The target is a carboxylesterase from Oceanospirillaceae: MNLIEIPEQVTIEPERTADACLIWLHGLGADGYDFVSLMPHIGKRTDIRSLRCIFPHAPVRPVTFSGGMEMRSWYDIYASSPKRQVSQEQLLGSVSRILSIIQQQIDSGIESHRILLAGFSQGGAVAYQTAADCPHALGGLICLSTYIAELPTHSLSFQPANEALSIMIGHGTRDAVVPISLGDNARHQLEQLGFTPEWQSYPIQHEVCFEEADDVAAFIHRRINIAHPTPQPR

The starting nanobody, numbered sequentially and not by an antibody scheme, is: EVQLVESGGGLVQPGRSLTLSCAASGFTVSDYFMGWYRQAPGKQRELVAAIHDDYTLYADSVKGRFTISRDNAKNSIYLQMNSLRPEDTALYYCAARDLTKMGGYDYWGQGTQVTVSS

In silico complex, binder last:
Amino acid sequence: MNLIEIPEQVTIEPERTADACLIWLHGLGADGYDFVSLMPHIGKRTDIRSLRCIFPHAPVRPVTFSGGMEMRSWYDIYASSPKRQVSQEQLLGSVSRILSIIQQQIDSGIESHRILLAGFSQGGAVAYQTAADCPHALGGLICLSTYIAELPTHSLSFQPANEALSIMIGHGTRDAVVPISLGDNARHQLEQLGFTPEWQSYPIQHEVCFEEADDVAAFIHRRINIAHPTPQPR
Amino acid sequence: EVQLVESGGGLVQPGRSLTLSCAASGFTVSDYFMGWYRQAPGKQRELVAAIHDDYTLYADSVKGRFTISRDNAKNSIYLQMNSLRPEDTALYYCAARDLTKMGGYDYWGQGTQVTVSS
Repeated sequence: MNLIEIPEQVTIEPERTADACLIWLHGLGADGYDFVSLMPHIGKRTDIRSLRCIFPHAPVRPVTFSGGMEMRSWYDIYASSPKRQVSQEQLLGSVSRILSIIQQQIDSGIESHRILLAGFSQGGAVAYQTAADCPHALGGLICLSTYIAELPTHSLSFQPANEALSIMIGHGTRDAVVPISLGDNARHQLEQLGFTPEWQSYPIQHEVCFEEADDVAAFIHRRINIAHPTPQPR
Repeated sequence: EVQLVESGGGLVQPGRSLTLSCAASGFTVSDYFMGWYRQAPGKQRELVAAIHDDYTLYADSVKGRFTISRDNAKNSIYLQMNSLRPEDTALYYCAARDLTKMGGYDYWGQGTQVTVSS
């Protein structure tokens, strides 16, 4: 596997011609490398030899909730209590950027139903809204330790192409950064919209454990190796 | 208690080879995602090569020239650097990551300088 880095993102280019794509959005204050290290573990559980993995870097910006400290952030956070208050403009700007990455993969010849979107924490909030706004049927959505952001003038509403999207939700029961109730609220909101998301909790904090990584690998397998396989001669 | 100690850097001519070594203490290298990073002046730090279990990753710029390996008996990792180019000039870091935690690498070495010049 080859790593390709540009200022905006890290890409793992597979050994075979890419015919599927995973886009994974990191959490507040991290970067695109955060989930690169998890891909060898996933590759032992499922065949990823034709999977392109894209890990965008969030832009460096001041974060109001953190006293204006500059860090990689998909959107500014104004408050987390009594309600999490975020910049709608910046969140939708990030959504627009990830939609552009999805379109680039489709334009390169990857079928949209073989494109998976994943997000952790702040990146998960962007992933939810991106999947909802995406006009192309995606292969699946993976939401880890995250929530659905409340956007005053842009409620979460899925485009027709993704009204039956397969969704996995994972969350730590001891998460003090994003309480599991926010993940559970996201699950219930999706159920009210007609989805049946896969839900799993783990006895961890704001983090990803090996059991959760195994469940992510199993989801990837079901979506790109079983549901939408490519006929590949050996 | 935990240390990563790099060695093997130096000044070499283009087209020559170097082997970098990283000796770990305080943890077992086979239990971690182990990587070599490099940082050239004025550039961001970048992953060069990584190893976990039987999986290896290489930056596109070094693939076919560099080889990462692990020796569990010596609790060490290595970077064999062949066909060195001036653009390989950088401070090379050994790093270890606990995959059960998000937020970057857990342990970093101090780095070893590699300079490729005529």

All structures and binding effects here are model predictions, so experiments might show something different.

Round 1. The starting design has no reliable placement on the target, so no contacts can be assigned to its CDR3 residue Met102. What does Met102Ser do?

Prediction: The mutation is predicted to be damaging, and the starting design remains the incumbent, the best so far. The serine variant cannot be placed reliably either. Losing a long hydrophobic side chain may matter, but there are no contacts to confirm it.

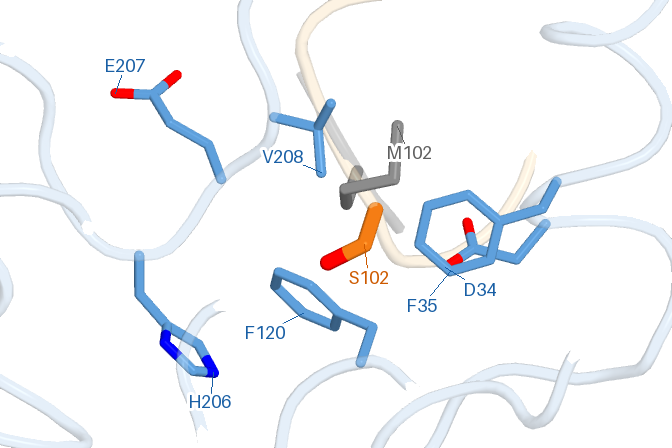
Met102Ser near target Asp34, Phe35, Phe120 and Val208, with the old side chain gray, the new one orange and target residues blue. Dashes in these pictures mark polar contacts in a single prediction; the description keeps to bonds found in a majority of the models.

Round 2. Binder Arg97, also in CDR3, likewise has no dependable contacts. How does Arg97Lys fare?

Prediction: It is predicted to improve binding and becomes the incumbent. The nanobody now has a well-defined position, with Lys97 lying against target Asp34 and Ser37 and forming a salt bridge to Asp34. Both side chains are positive, so lysine's smaller tip may simply fit this helical surface better.

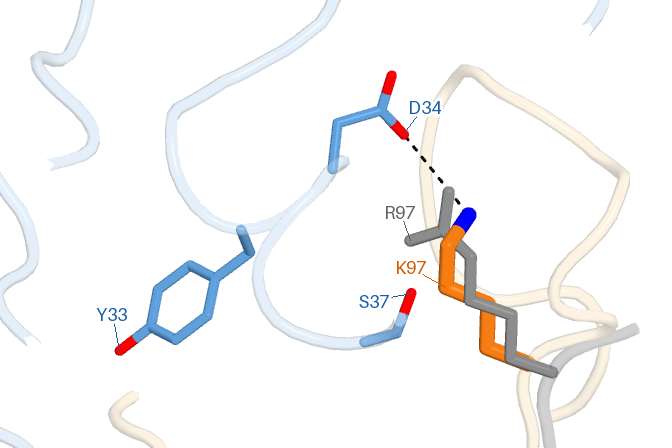
Arg97Lys beside target Tyr33, Asp34 and Ser37.

Round 3. In CDR3, Leu99 rests against target Ser37 and Phe210. What follows from Leu99Gln?

Prediction: This change is predicted to be advantageous and is carried forward. Glutamine keeps both contacts and adds a hydrogen bond to the backbone of target Ser37, which leucine's side chain cannot make and which probably helps. Elsewhere, binder Tyr55 meets target Met39 and binder Thr100 meets target Val208, while binder Leu47 leaves target Leu3.

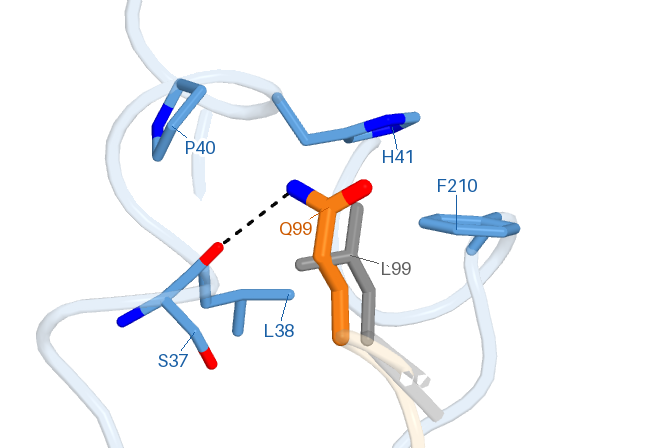
Leu99Gln with target Ser37, Leu38, Pro40, His41 and Phe210.

Round 4. Leu57 in CDR2 sits against target Met1, Leu3 and Ile12. What is the effect of Leu57Val?

Prediction: Valine is predicted to impair binding, so leucine stays. Val57 still touches target Met1 and Leu3 but not Ile12, suggesting that it is too short to cover this hydrophobic patch. In addition, binder Glu46 comes near the similarly charged target Glu5, and binder Met102 loses contact with target Asp34.

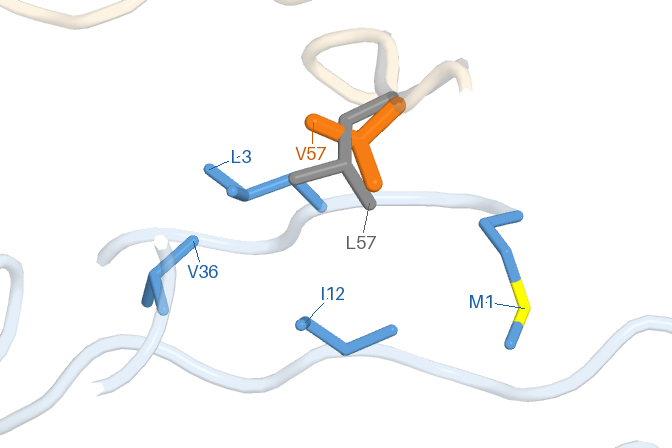
Leu57Val among target Met1, Leu3, Ile12 and Val36.

Round 5. The backbone of Gly104 in CDR3 hydrogen-bonds to target Asp34. What happens with Gly104Arg?

Prediction: The mutation is predicted to be severely damaging and is dropped. The nanobody no longer has a trustworthy placement. The loop may need glycine's small size or backbone flexibility to lie this close to the target.

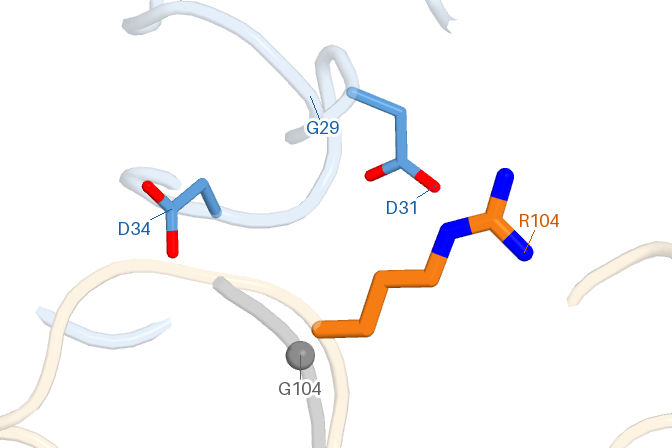
Gly104Arg near target Gly29, Asp31 and Asp34.

Round 6. Tyr55 in CDR2 contacts target Met1, Met39 and Pro40, while Lys97 in CDR3 touches target Ser37 and forms a salt bridge with target Asp34. How do Tyr55Arg and Lys97Arg fare together?

Prediction: The pair is predicted to impair binding greatly, and the incumbent stands. No dependable complex emerges. One mutation puts a charge on a hydrophobic patch and the other reverses an earlier gain, so either could contribute, but this round cannot separate them.

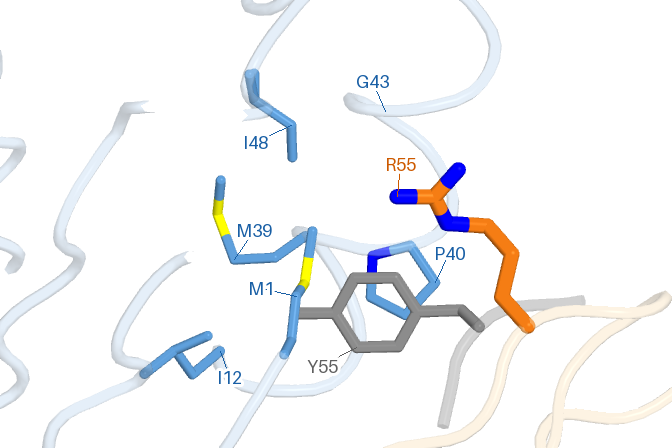
Tyr55Arg with target Met1, Ile12, Met39, Pro40 and Ile48.

Round 7. Binder Tyr55 still lies against target Met1, Met39 and Pro40. What does Tyr55His do on its own?

Prediction: Histidine is predicted to be highly damaging and is not kept. Again the nanobody cannot be positioned with confidence. A smaller, more polar ring is probably a poor partner for methionine and proline.

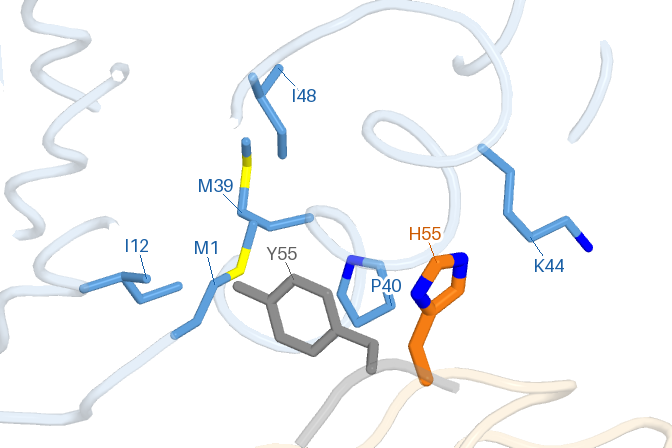
Tyr55His with target Met1, Met39, Pro40 and Lys44.

Round 8. With the same tyrosine on target Met1, Met39 and Pro40, what comes of Tyr55Phe?

Prediction: Phenylalanine is predicted to improve binding, giving a new incumbent. It preserves those contacts, and the backbone of binder Leu47 gains a hydrogen bond to target Tyr33. Removing the hydroxyl leaves a wholly nonpolar ring, and a preference for such a ring would also fit the histidine and arginine results.

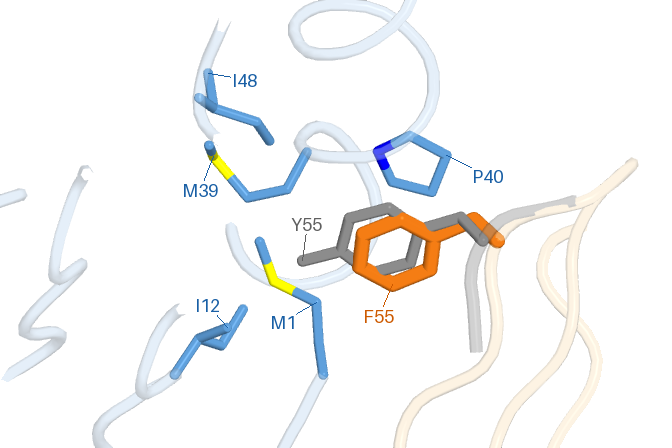
Tyr55Phe with target Met1, Ile12, Met39, Pro40 and Ile48.

Round 9. Thr56 in CDR2 only grazes target Met1, and Asp98 in CDR3 has no consistent partner on the target. What do Thr56Ile and Asp98Met do together?

Prediction: The combination is predicted to be advantageous, and both mutations join the incumbent. Ile56 forms a backbone-to-backbone hydrogen bond with target Met1, while Met98 brushes target Ser37 and Phe210. Binder Lys97 gains hydrogen bonds to target Ser37 and the backbone of target Asp34, and the backbone of binder Gln99 also bonds to that serine. Binder Lys97 and Met102 stop packing against target Asp34. The richer hydrogen bonding may explain the gain, though neither mutation can be credited alone.

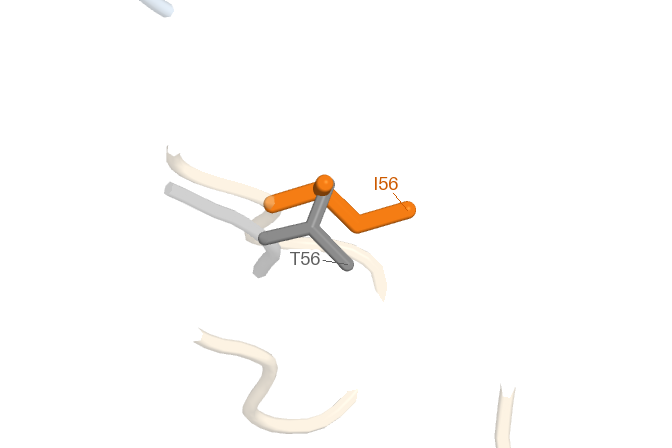
Thr56Ile, with no target residue near enough to be drawn.

Round 10. Binder Leu57 spans target Met1, Leu3 and Ile12. How does Leu57Ala compare?

Prediction: Alanine is predicted to be damaging, and leucine is retained. Like valine, it keeps target Met1 and Leu3 but misses Ile12, again suggesting that reach matters. Binder Phe55 also parts from target Met39, and binder Asp60 from target Ile4.

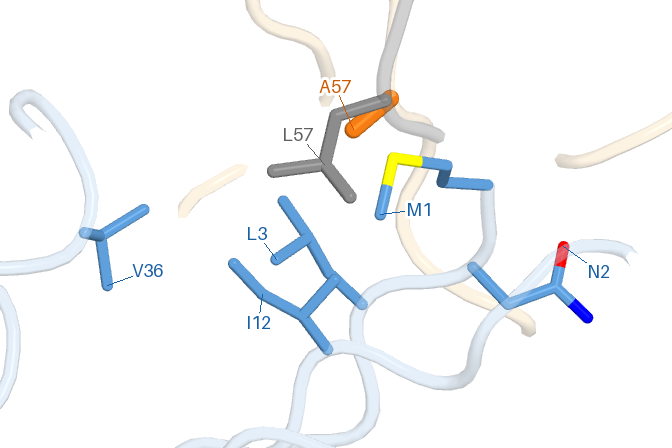
Leu57Ala among target Met1, Asn2, Leu3, Ile12 and Val36.

Round 11. Gly103 in CDR3 hydrogen-bonds through its backbone to target Asp34. What is the effect of Gly103Tyr?

Prediction: Tyrosine is predicted to be tolerated, with no clear change, so the incumbent keeps glycine. The backbone bond survives, and Tyr103 lies against target Gly29 and Ala30 and hydrogen-bonds to the backbone of target Leu28. Binder Met98 settles against target Phe210, and binder Met102 against target Asp34. There seems to be room for a ring, but why the added contacts bring no benefit is unclear.

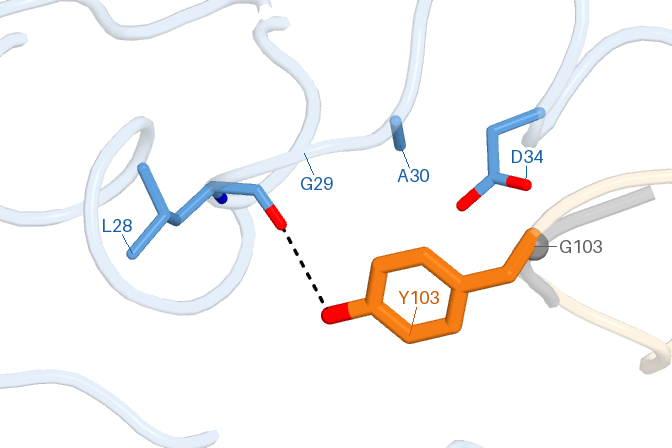
Gly103Tyr beside target Leu28, Gly29, Ala30 and Asp34.

Round 12. Binder Gln99 touches target Ser37 and Phe210 and hydrogen-bonds to that serine through both backbone and side chain. What does Gln99Arg do?

Prediction: It is predicted to impair binding sharply and is discarded. Arg99 makes only glancing contact with target Ser37. Binder Lys97 loses its hydrogen bonds to target Asp34 and Ser37, and binder Thr100 comes off target Val208. The longer, charged side chain appears to unsettle this whole stretch of CDR3.

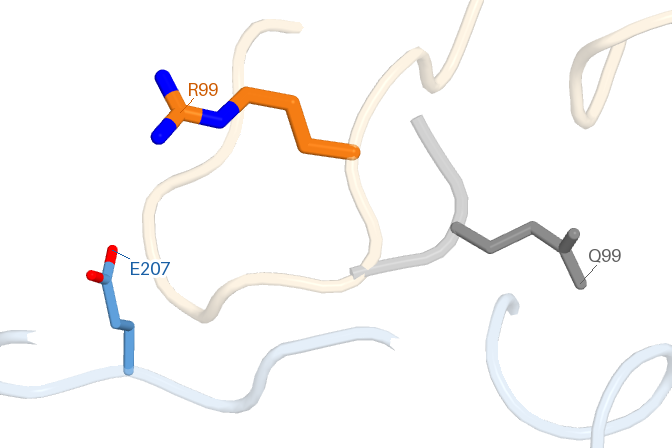
Gln99Arg near target Glu207, with the old binder superimposed on the new pose.

Round 13. Phe33 in CDR1 covers target Ser37 and Pro40, and His52 in CDR2 also touches that proline. What results from Phe33Leu with His52Phe?

Prediction: Together they are predicted to be strongly damaging, and neither is kept. Phe52 still meets target Pro40, but Leu33 reaches only target Ser37. Binder Lys97 and Met102 regain packing against target Asp34, yet Lys97 loses its hydrogen bonds to target Asp34 and Ser37. Those losses and thinner coverage of the proline are plausible causes, though the blame cannot be divided between the mutations.

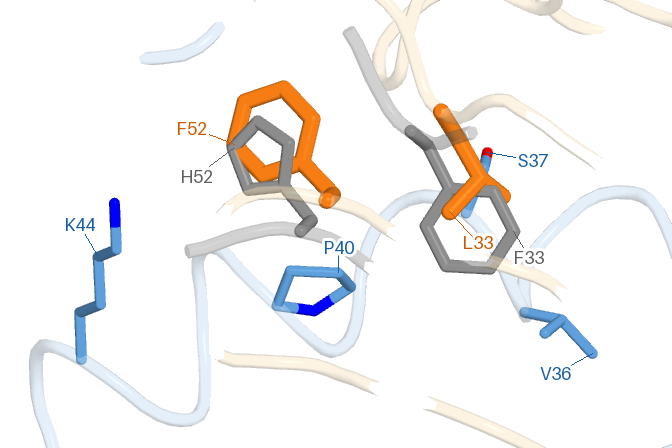
Phe33Leu and His52Phe with target Val36, Ser37, Pro40 and Lys44.

Round 14. Lys101 in CDR3 makes only slight contact with target Asp34. How does Lys101Ser fare?

Prediction: Serine is predicted to impair binding greatly, so lysine stays. Ser101 hydrogen-bonds to target Glu207, and binder Phe55 reaches target Ile48. However, target Ser37 loses its hydrogen bonds with binder Lys97 and the backbone of binder Gln99, along with its packing against that glutamine. Lys101 may therefore support the loop's position indirectly, or the new bond may draw the loop away.

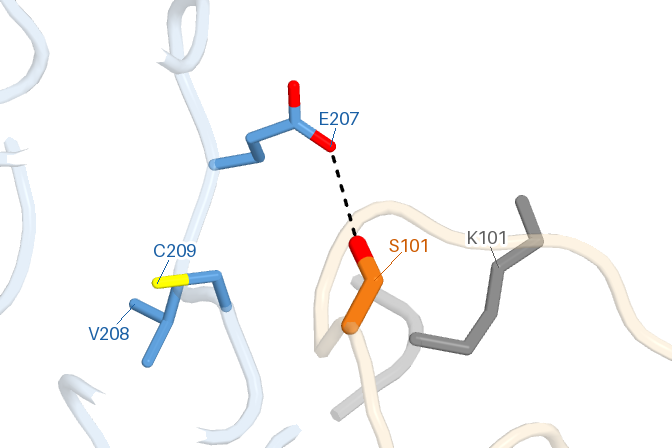
Lys101Ser near target Glu207, Val208 and Cys209, with the old binder superimposed on the new pose.

Round 15. Met98 in CDR3 lightly touches target Ser37 and Phe210. What happens with Met98His?

Prediction: The swap is predicted to be roughly neutral, and the incumbent is unchanged. His98 rests on target Phe210 and binder Lys97 on target Asp34, while binder Asp60 loses target Ile4. This position seems peripheral enough to accept either side chain.

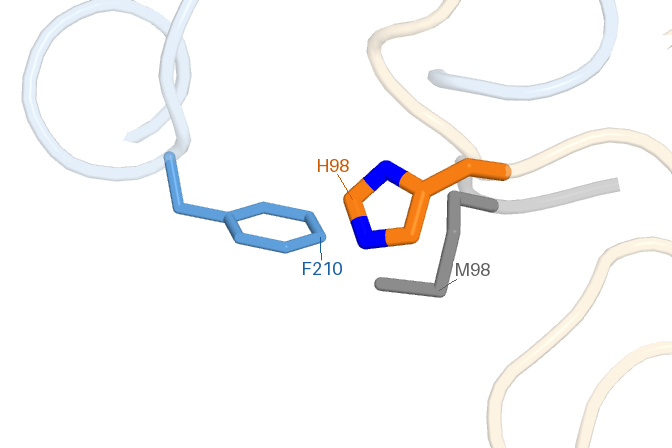
Met98His beside target Phe210.

Round 16. Ile56 in CDR2 shares a backbone-to-backbone hydrogen bond with target Met1. What does Ile56Leu do?

Prediction: Leucine is predicted to be tolerated without advantage, so isoleucine remains. The bond persists, although binder Asp60 slips off target Ile4. Because the contact runs through the backbone, the difference between these similar side chains probably matters little.

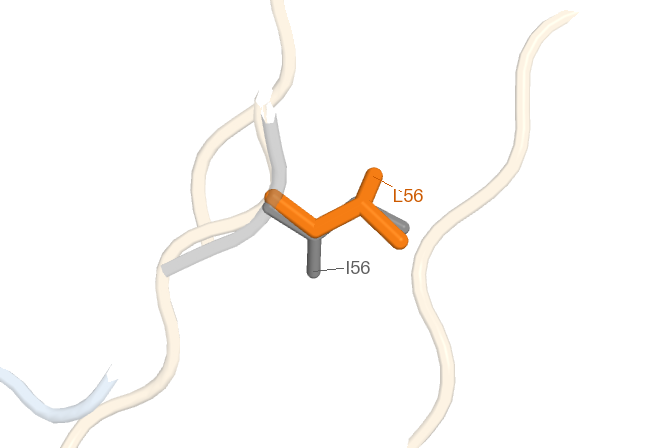
Ile56Leu, with no target residue within drawing distance.

Round 17. Binder Lys97 now lies against target Ser37 and hydrogen-bonds to it and to the backbone of target Asp34. What is the effect of Lys97Arg alone?

Prediction: Arginine is predicted to be damaging, and lysine is kept. Arg97 touches target Ser37 and forms a salt bridge with target Asp34, but lacks lysine's hydrogen bonds. As in round 2, the shape of the charged tip seems to matter, and a salt bridge does not compensate.

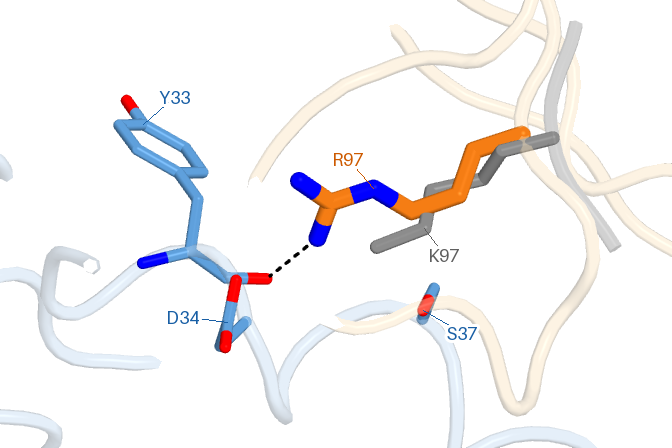
Lys97Arg beside target Tyr33, Asp34 and Ser37.

The best design overall carries Tyr55Phe, Thr56Ile, Arg97Lys, Asp98Met and Leu99Gln. It has a confidently modelled interface and is predicted to bind far better than the start. Its sequence is: EVQLVESGGGLVQPGRSLTLSCAASGFTVSDYFMGWYRQAPGKQRELVAAIHDDFILYADSVKGRFTISRDNAKNSIYLQMNSLRPEDTALYYCAAKMQTKMGGYDYWGQGTQVTVSS

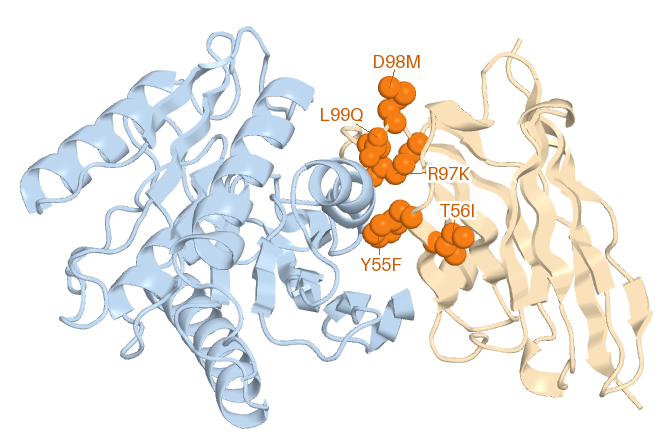
The whole final complex, with the target pale blue, the binder pale orange and side chains that differ from the start shown as orange spheres.

The predictions favor a binder whose CDR3 hydrogen-bonds to the helical surface around target Asp34 and Ser37. That calls for lysine at binder position 97 and glutamine at 99, with Lys101 and Gly104 retained. Binder Thr100 and Met102 add packing around target Val208, and the methionine also reaches target Phe35 and Phe120, which may explain its advantage over serine.

They also favor nonpolar coverage of target Met1, Leu3, Ile12, Met39 and Pro40, supplied by phenylalanine at binder position 55 and a side chain of leucine's reach at 57. Binder Phe33 and His52, tested only together, help cover the proline. Binder Ile56, Tyr58 and Asp60 pair their backbones with the target's first strand, and binder Asp53, never varied, forms a salt bridge with target Lys44.

Binder positions 56, 98 and 103 allow some variation. The predictions argue against arginine at 97, 99 or 104, a small polar ring or probably a charge at 55, shorter side chains at 57, and new contacts gained at the expense of the hydrogen bonds to target Ser37.